# Fitting a minibinder to a DUF2795 domain-containing protein

Let's begin with a methionine. It lies on a helix of our target, a DUF2795 domain-containing protein, offering a flexible, oily side chain among polar and acidic neighbours. Facing it is a helical minibinder of 76 residues.

Here is the target: MTASAIPGEPIDLQIADILREVHFPVNKDALVDIAREAGASNEVLSMLDGLPEQDYADVASVTRLIGGNYGPGLGA

And here is the starting binder: SPYLSKSELKLLKFNVNNYEKNKKKYRIGKGTLKFNIRLLKGTKKAAKATKDKKEKKTLKRYYKIFKIIVKKALAQ

Computed backbone of the complex, before any changes:
Amino acid sequence: MTASAIPGEPIDLQIADILREVHFPVNKDALVDIAREAGASNEVLSMLDGLPEQDYADVASVTRLIGGNYGPGLGA
Amino acid sequence: SPYLSKSELKLLKFNVNNYEKNKKKYRIGKGTLKFNIRLLKGTKKAAKATKDKKEKKTLKRYYKIFKIIVKKALAQ
């Protein structure tokens, strides 16, 4: 079970903090490993692990995929 | 749903959508497998417990697809 730990701080901020420290280019397995070492929640790890298997050149290439796949929820 | 948080629901949708976009590029790793099995079980329980007809149908679809994803990861 995973939850956002801080009121008003979404997992997007956690991911942004992790990505700021990454030395690109990287693949998704490297992103997961970096996030795990940073102490990221299991939910964050699973989200990064759910990225397509490809090389990522920069922060924007990652966040674009995460944001684009956050479409409407079940009740949208 | 007491069986899936809003964050977990978004994560479930993210994984299902990425898998459907390109099955060859989508693969979850062994390091998140335990978490994703729990997510799958929570999805089944949420689908069973949900009264809203549209939500129930969507959760059943996510469960079916995410089960395929988890089974593929177990076979790695």

The structures and binding effects we discuss all come from computation, with nothing measured at the bench.

Our methionine is target Met47. The binder's first helix lies across it, a loop runs past target Asp49 and Glu53, and the second helix meets the target around Ser46. Each mutant is made from the current lead, the best binder so far, and compared with it.

## 1. Serine 7 to threonine, lysine 25 to tryptophan

Binder Ser7 grazes target Glu43, while Lys25 rests on target Pro52 and shares a backbone hydrogen bond with Glu53. Together, the replacements are predicted to destabilize the complex greatly. The mutant cannot be placed reliably, so we have no contacts to explain why.

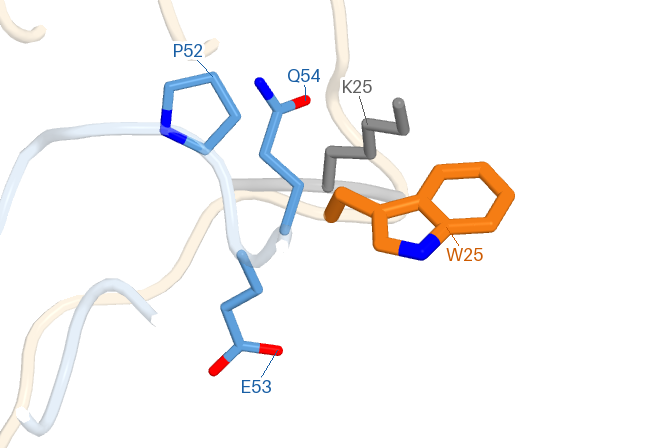
Lysine 25 to tryptophan, with the old side chain gray, the new one orange, and target Pro52, Glu53 and Gln54 blue. Each close-up shows one of several predicted models, with close polar atoms joined by dashes; the text counts only contacts that most of the models share.

## 2. Serine 7 to histidine, tyrosine 62 to aspartate

Binder Ser7 only brushes target Glu43, and Tyr62, in the third helix, has no lasting target contact. The prediction is a large destabilization. His7 now leans on target Ile11, while Asp62 stays unengaged. Aspartate might weaken the binder's own helix, but we cannot separate the two replacements.

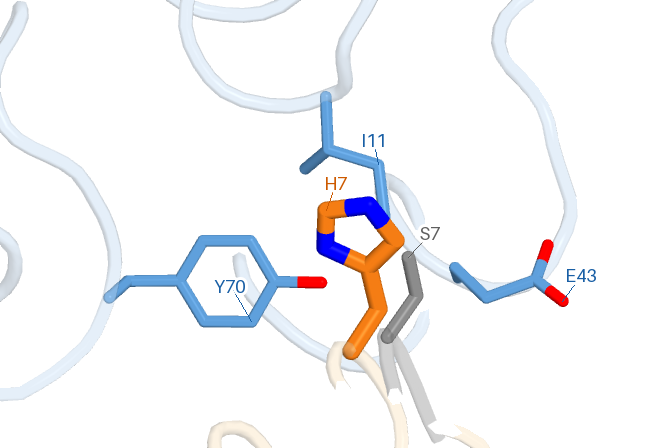
Serine 7 to histidine, with target Ile11, Glu43 and Tyr70.

## 3. Leucine 11 to methionine, arginine 27 to leucine

Binder Leu11 sits against target Ser46 and Met47. In the binder's loop, Arg27 forms a salt bridge with target Glu53 and uses its backbone to hydrogen-bond to target Lys28. This mutant is predicted to destabilize the complex severely, and no trustworthy arrangement emerges. Leucine cannot make that salt bridge, though either replacement could be responsible.

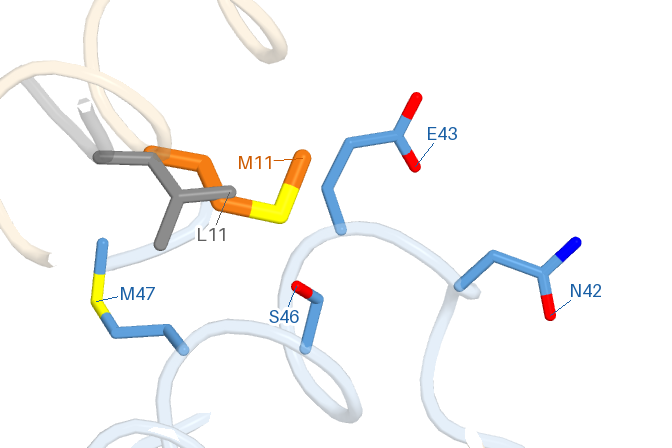
Leucine 11 to methionine, beside target Glu43, Ser46 and Met47.

## 4. Leucine 9 to tyrosine, threonine 32 to histidine

Binder Leu9 has no regular target partner, whereas Thr32 nestles among target Leu45, Ser46 and Asp49, hydrogen-bonding to the aspartate. A far less stable complex is predicted, and its geometry is uncertain. Perhaps a histidine ring is too large for the threonine's niche.

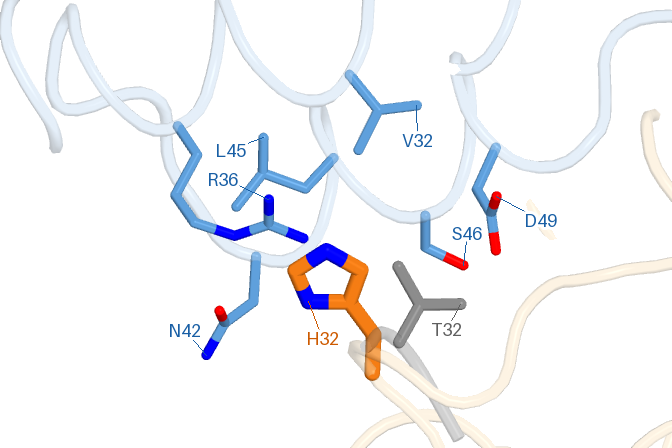
Threonine 32 to histidine, among target Leu45, Ser46 and Asp49.

## 5. Asparagine 15 to serine, isoleucine 28 to glutamine

Both binder residues make only glancing contact, Asn15 with target Ser46 and Gly50, and Ile28 with target Lys28 and Asp49. The pair is predicted to destabilize the complex. Ser15 loses touch, while Gln28 hydrogen-bonds to the backbone of target Ser46 and lies against Asp49 and Gly50. Apparently a new hydrogen bond need not cover what is given up.

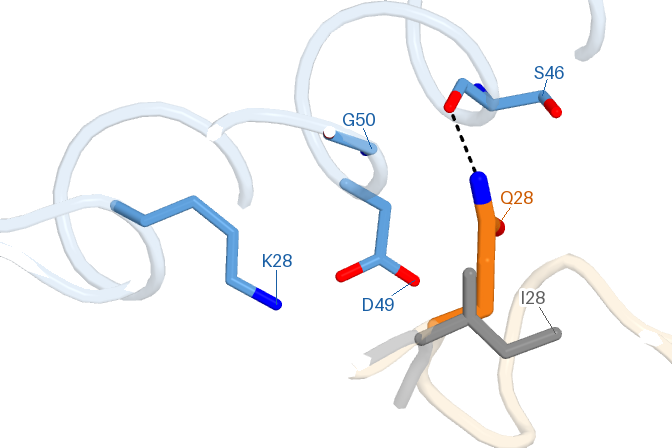
Isoleucine 28 to glutamine, with target Lys28, Ser46, Asp49 and Gly50.

## 6. Arginine 27 to lysine

Binder Arg27, remember, pairs with target Glu53. Lysine keeps the charge, yet is predicted to destabilize the complex. It still touches the glutamate and keeps the backbone bond to target Lys28, but the salt bridge is gone. That loss plausibly costs something, at least in this version of the loop.

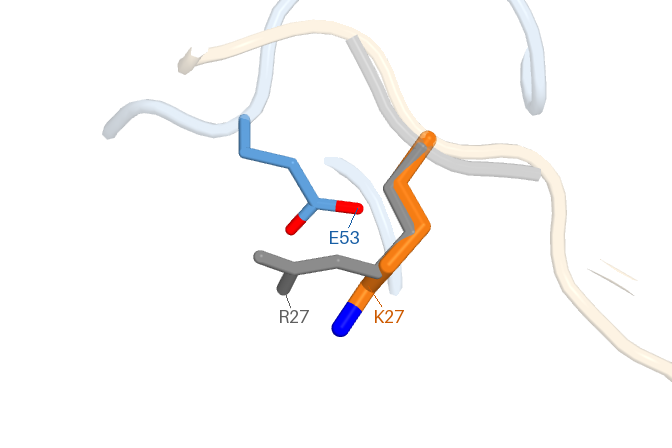
Arginine 27 to lysine, next to target Glu53.

## 7. Leucine 9 to isoleucine

Leu9, in the binder's first helix, makes no consistent contact with the target. Its isomer is predicted to stabilize the complex, and this mutant becomes the current lead. Ile9 has no regular partner either, so the contacts leave the gain unexplained.

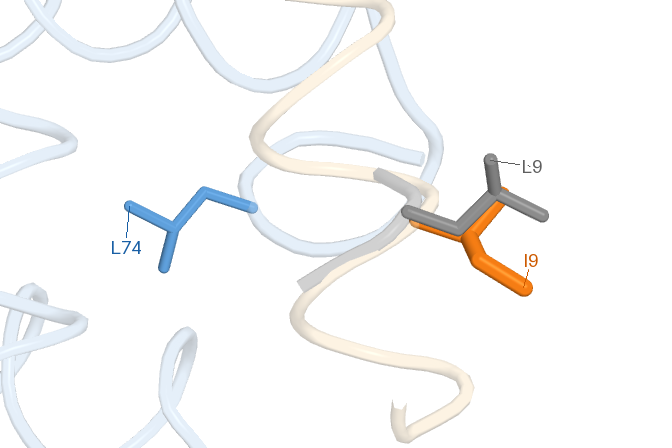
Leucine 9 to isoleucine, shown with target Leu74.

## 8. Lysine 10 to arginine

Binder Lys10 touches target Tyr70 in the starting design but has no settled contact in the current lead. With arginine, the predicted complex is more stable, and we carry the replacement forward.

Arg10 forms a salt bridge with target Asp12, lies along Met47 and hydrogen-bonds to the backbone of Gly67. Its broad guanidinium group probably helps by serving several partners at once. Elsewhere, binder Phe14 picks up target Leu65, and binder Gly31 loses a backbone bond to target Arg36.

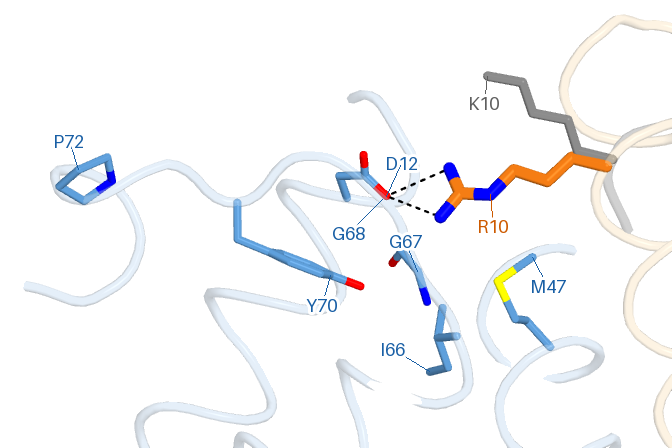
Lysine 10 to arginine, with target Asp12, Met47, Gly67 and Tyr70.

## 9. Leucine 11 to phenylalanine, phenylalanine 35 to glutamate

Binder Leu11 covers target Ser46 and Met47, and Phe35 lies over target Asn42, Glu43 and Ser46. Here we see a steep predicted destabilization, with no dependable placement of the binder. Crowding at position 11 and repulsion between Glu35 and target Glu43 are both possible causes.

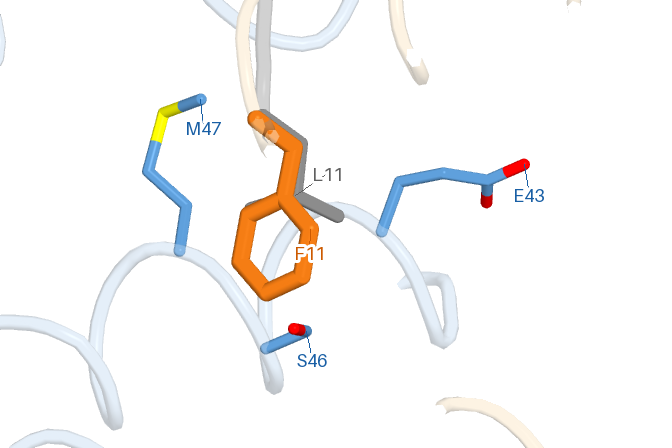
Leucine 11 to phenylalanine, laid onto the earlier design's pose, with target Glu43, Ser46 and Met47.

## 10. Asparagine 15 to histidine, glycine 29 to serine

Binder Asn15 skims target Ser46 and Gly50, and the backbone of binder Gly29 hydrogen-bonds to target Asp49. These replacements are predicted to stabilize the complex, so both enter the current lead.

His15 hydrogen-bonds to the side chain and backbone of target Ser46. Ser29 keeps the backbone bond to target Asp49 and adds its hydroxyl. These gains seem to outweigh the loss of binder Lys25's backbone bond to target Glu53 and binder Thr32's contact with target Ser46, though neither replacement can be credited alone.

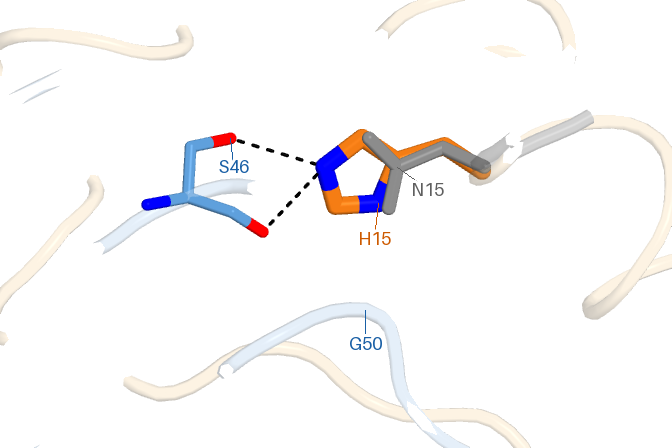
Asparagine 15 to histidine, beside target Ser46 and Gly50.

## 11. Leucine 11 to glutamate, isoleucine 28 to threonine

Binder Leu11 meets target Ser46 and Met47, and Ile28 now rests on target Asp49. Predicted stability falls. Thr28 keeps that contact, and Glu11 hydrogen-bonds to target Ser46 and the Met47 backbone, but sits near the negative charge of target Glu43. Binder Arg10 also loses its bond to target Gly67. Repulsion and the cost of burying a charge may outweigh the new bonds.

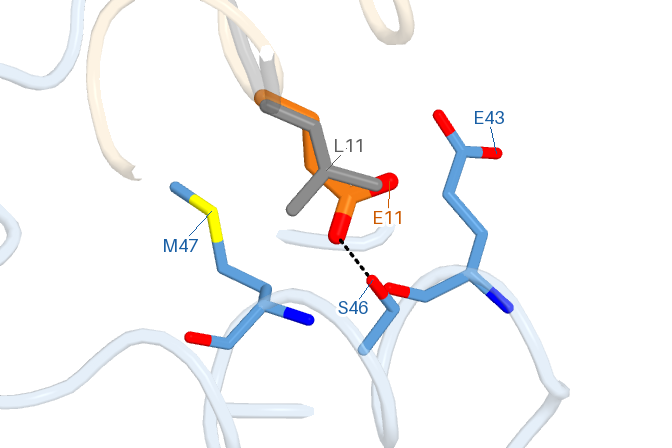
Leucine 11 to glutamate, with target Glu43, Ser46 and Met47.

## 12. Serine 7 to aspartate, phenylalanine 14 to alanine

By now binder Ser7 hydrogen-bonds to target Glu43, while Phe14 nests among target Met47, Gly50, Leu51, Leu65 and Ile66. The mutant is predicted to destabilize the complex sharply. Ala14 touches only target Tyr70, and Asp7 meets target Ile11 while approaching the like-charged Glu43. Vacating the hydrophobic patch is probably costly, and repulsion may add to it.

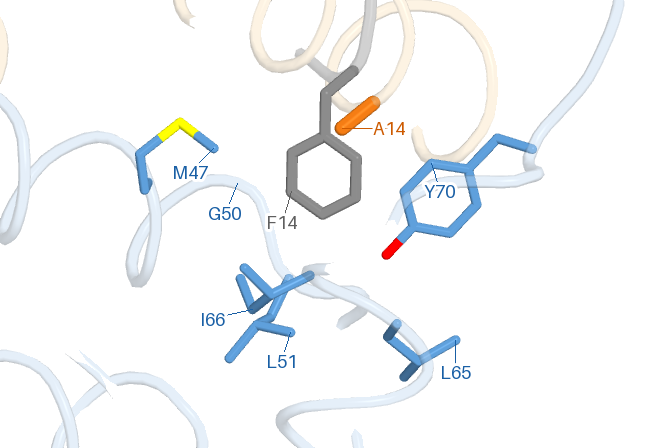
Phenylalanine 14 to alanine, among target Met47, Gly50, Leu51, Leu65, Ile66 and Tyr70.

## 13. Phenylalanine 35 to glutamine

The ring of binder Phe35 spans target Asn42, Glu43 and Ser46. Glutamine gives a less stable predicted complex. It reaches only Asn42, and binder Arg10 slips off target Met47. Even a polar stretch of helix, it seems, can favor a broad, flat partner.

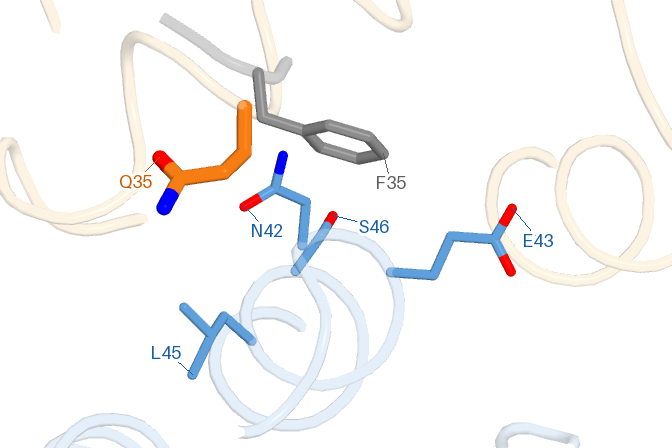
Phenylalanine 35 to glutamine, with target Asn42, Glu43, Leu45 and Ser46.

## 14. Leucine 11 to phenylalanine

Now this replacement comes alone, where binder Leu11 contacts target Ser46 and Met47. The predicted destabilization is large. Phe11 keeps target Met47 but trades Ser46 for Ile11 and Glu43, and binder Ser7 loses its hydrogen bond to that glutamate. The likely lesson is that shape matters here as well as hydrophobicity.

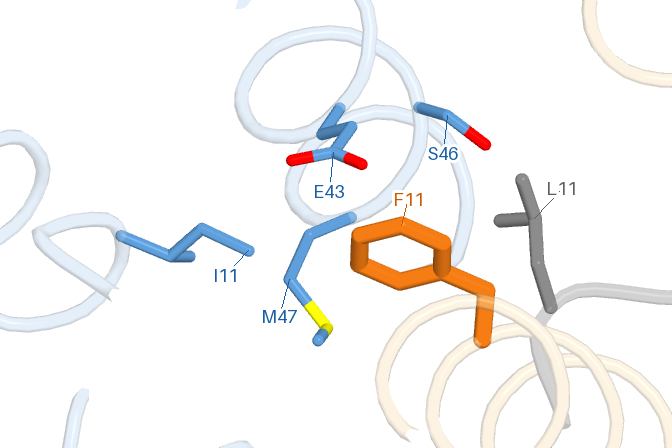
Leucine 11 to phenylalanine, with target Ile11, Glu43, Ser46 and Met47.

## 15. Arginine 27 to leucine, threonine 32 to lysine

In the current lead, binder Arg27 makes salt bridges with target Asp29 and Glu53, while Thr32 touches target Leu45 and hydrogen-bonds to Asp49. Replacing both is predicted to destabilize the complex heavily. With no credible structure to inspect, we can only suspect the missing bridges and a lysine too long for its place.

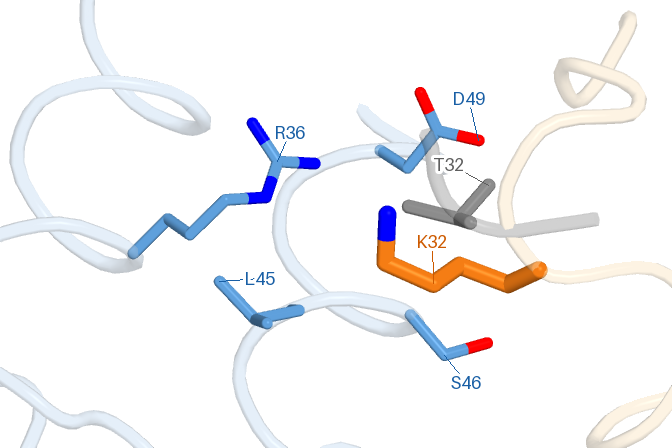
Threonine 32 to lysine, near target Arg36, Leu45, Ser46 and Asp49.

## 16. Arginine 27 to lysine, isoleucine 28 to leucine

Binder Arg27 bridges target Asp29 and Glu53 but lies near the positive Lys28, and binder Ile28 contacts target Asp49. Predicted stability is essentially unchanged, so the current lead stays.

Lys27 gives up both the salt bridges and the like-charge encounter, and Leu28 loosens from target Asp49. Meanwhile, binder Lys25 regains target Pro52 and its backbone bond with Glu53. Such compensation may explain the contrast with lysine alone in mutant 6.

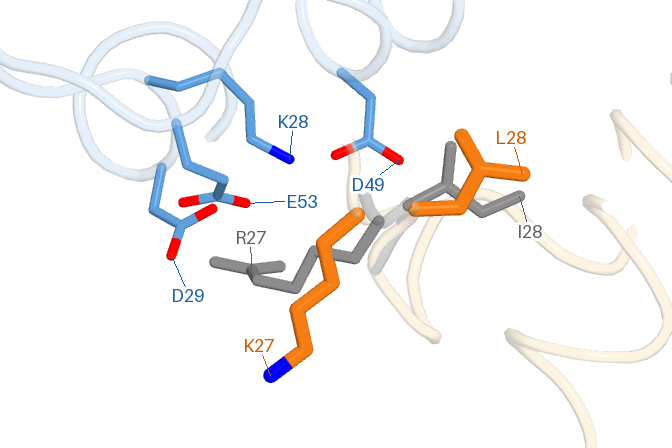
Arginine 27 to lysine and isoleucine 28 to leucine, with target Lys28, Asp29, Asp49 and Glu53.

## What this target wants

The best design overall is mutant 10, carrying leucine 9 to isoleucine, lysine 10 to arginine, asparagine 15 to histidine and glycine 29 to serine. Its interface is modelled with confidence, and its complex is predicted to be far more stable than the starting one.

Here is its sequence: SPYLSKSEIRLLKFHVNNYEKNKKKYRISKGTLKFNIRLLKGTKKAAKATKDKKEKKTLKRYYKIFKIIVKKALAQ

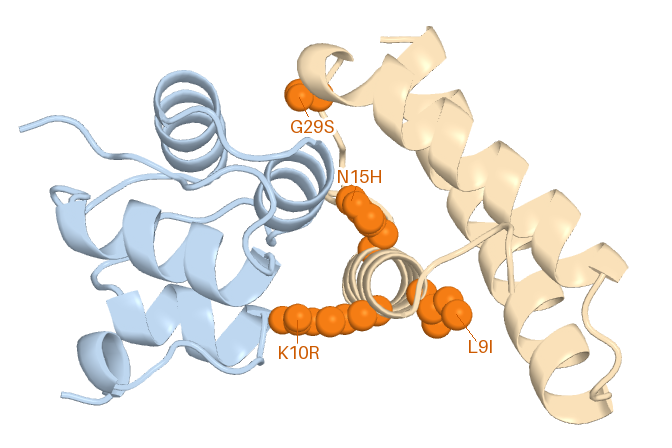
The final complex, with the target pale blue, the binder pale orange and the side chains that differ from the start as orange spheres.

Around target Met47, the predictions favor well-fitted hydrophobic side chains: an aromatic ring at binder position 14 and leucine at 11. Arginine at 10 links that patch to target Asp12, and phenylalanine at 35 covers the helix around target Glu43. Isoleucine is preferred to leucine at 9, for no visible reason.

The polar part of the site appears to want hydrogen-bonding partners: binder His15 for target Ser46, and the small hydroxyls of binder Ser29 and Thr32 for target Asp49, although none of these is tested alone. Arginine at 27 suits target Asp29 and Glu53, with lysine tolerated in one context.

The predictions argue against phenylalanine at binder position 11 and glutamine at 35. More tentatively, since the evidence comes from paired replacements, they discourage shrinking position 14, enlarging 32, removing the charge at 27, or placing acidic side chains near target Glu43.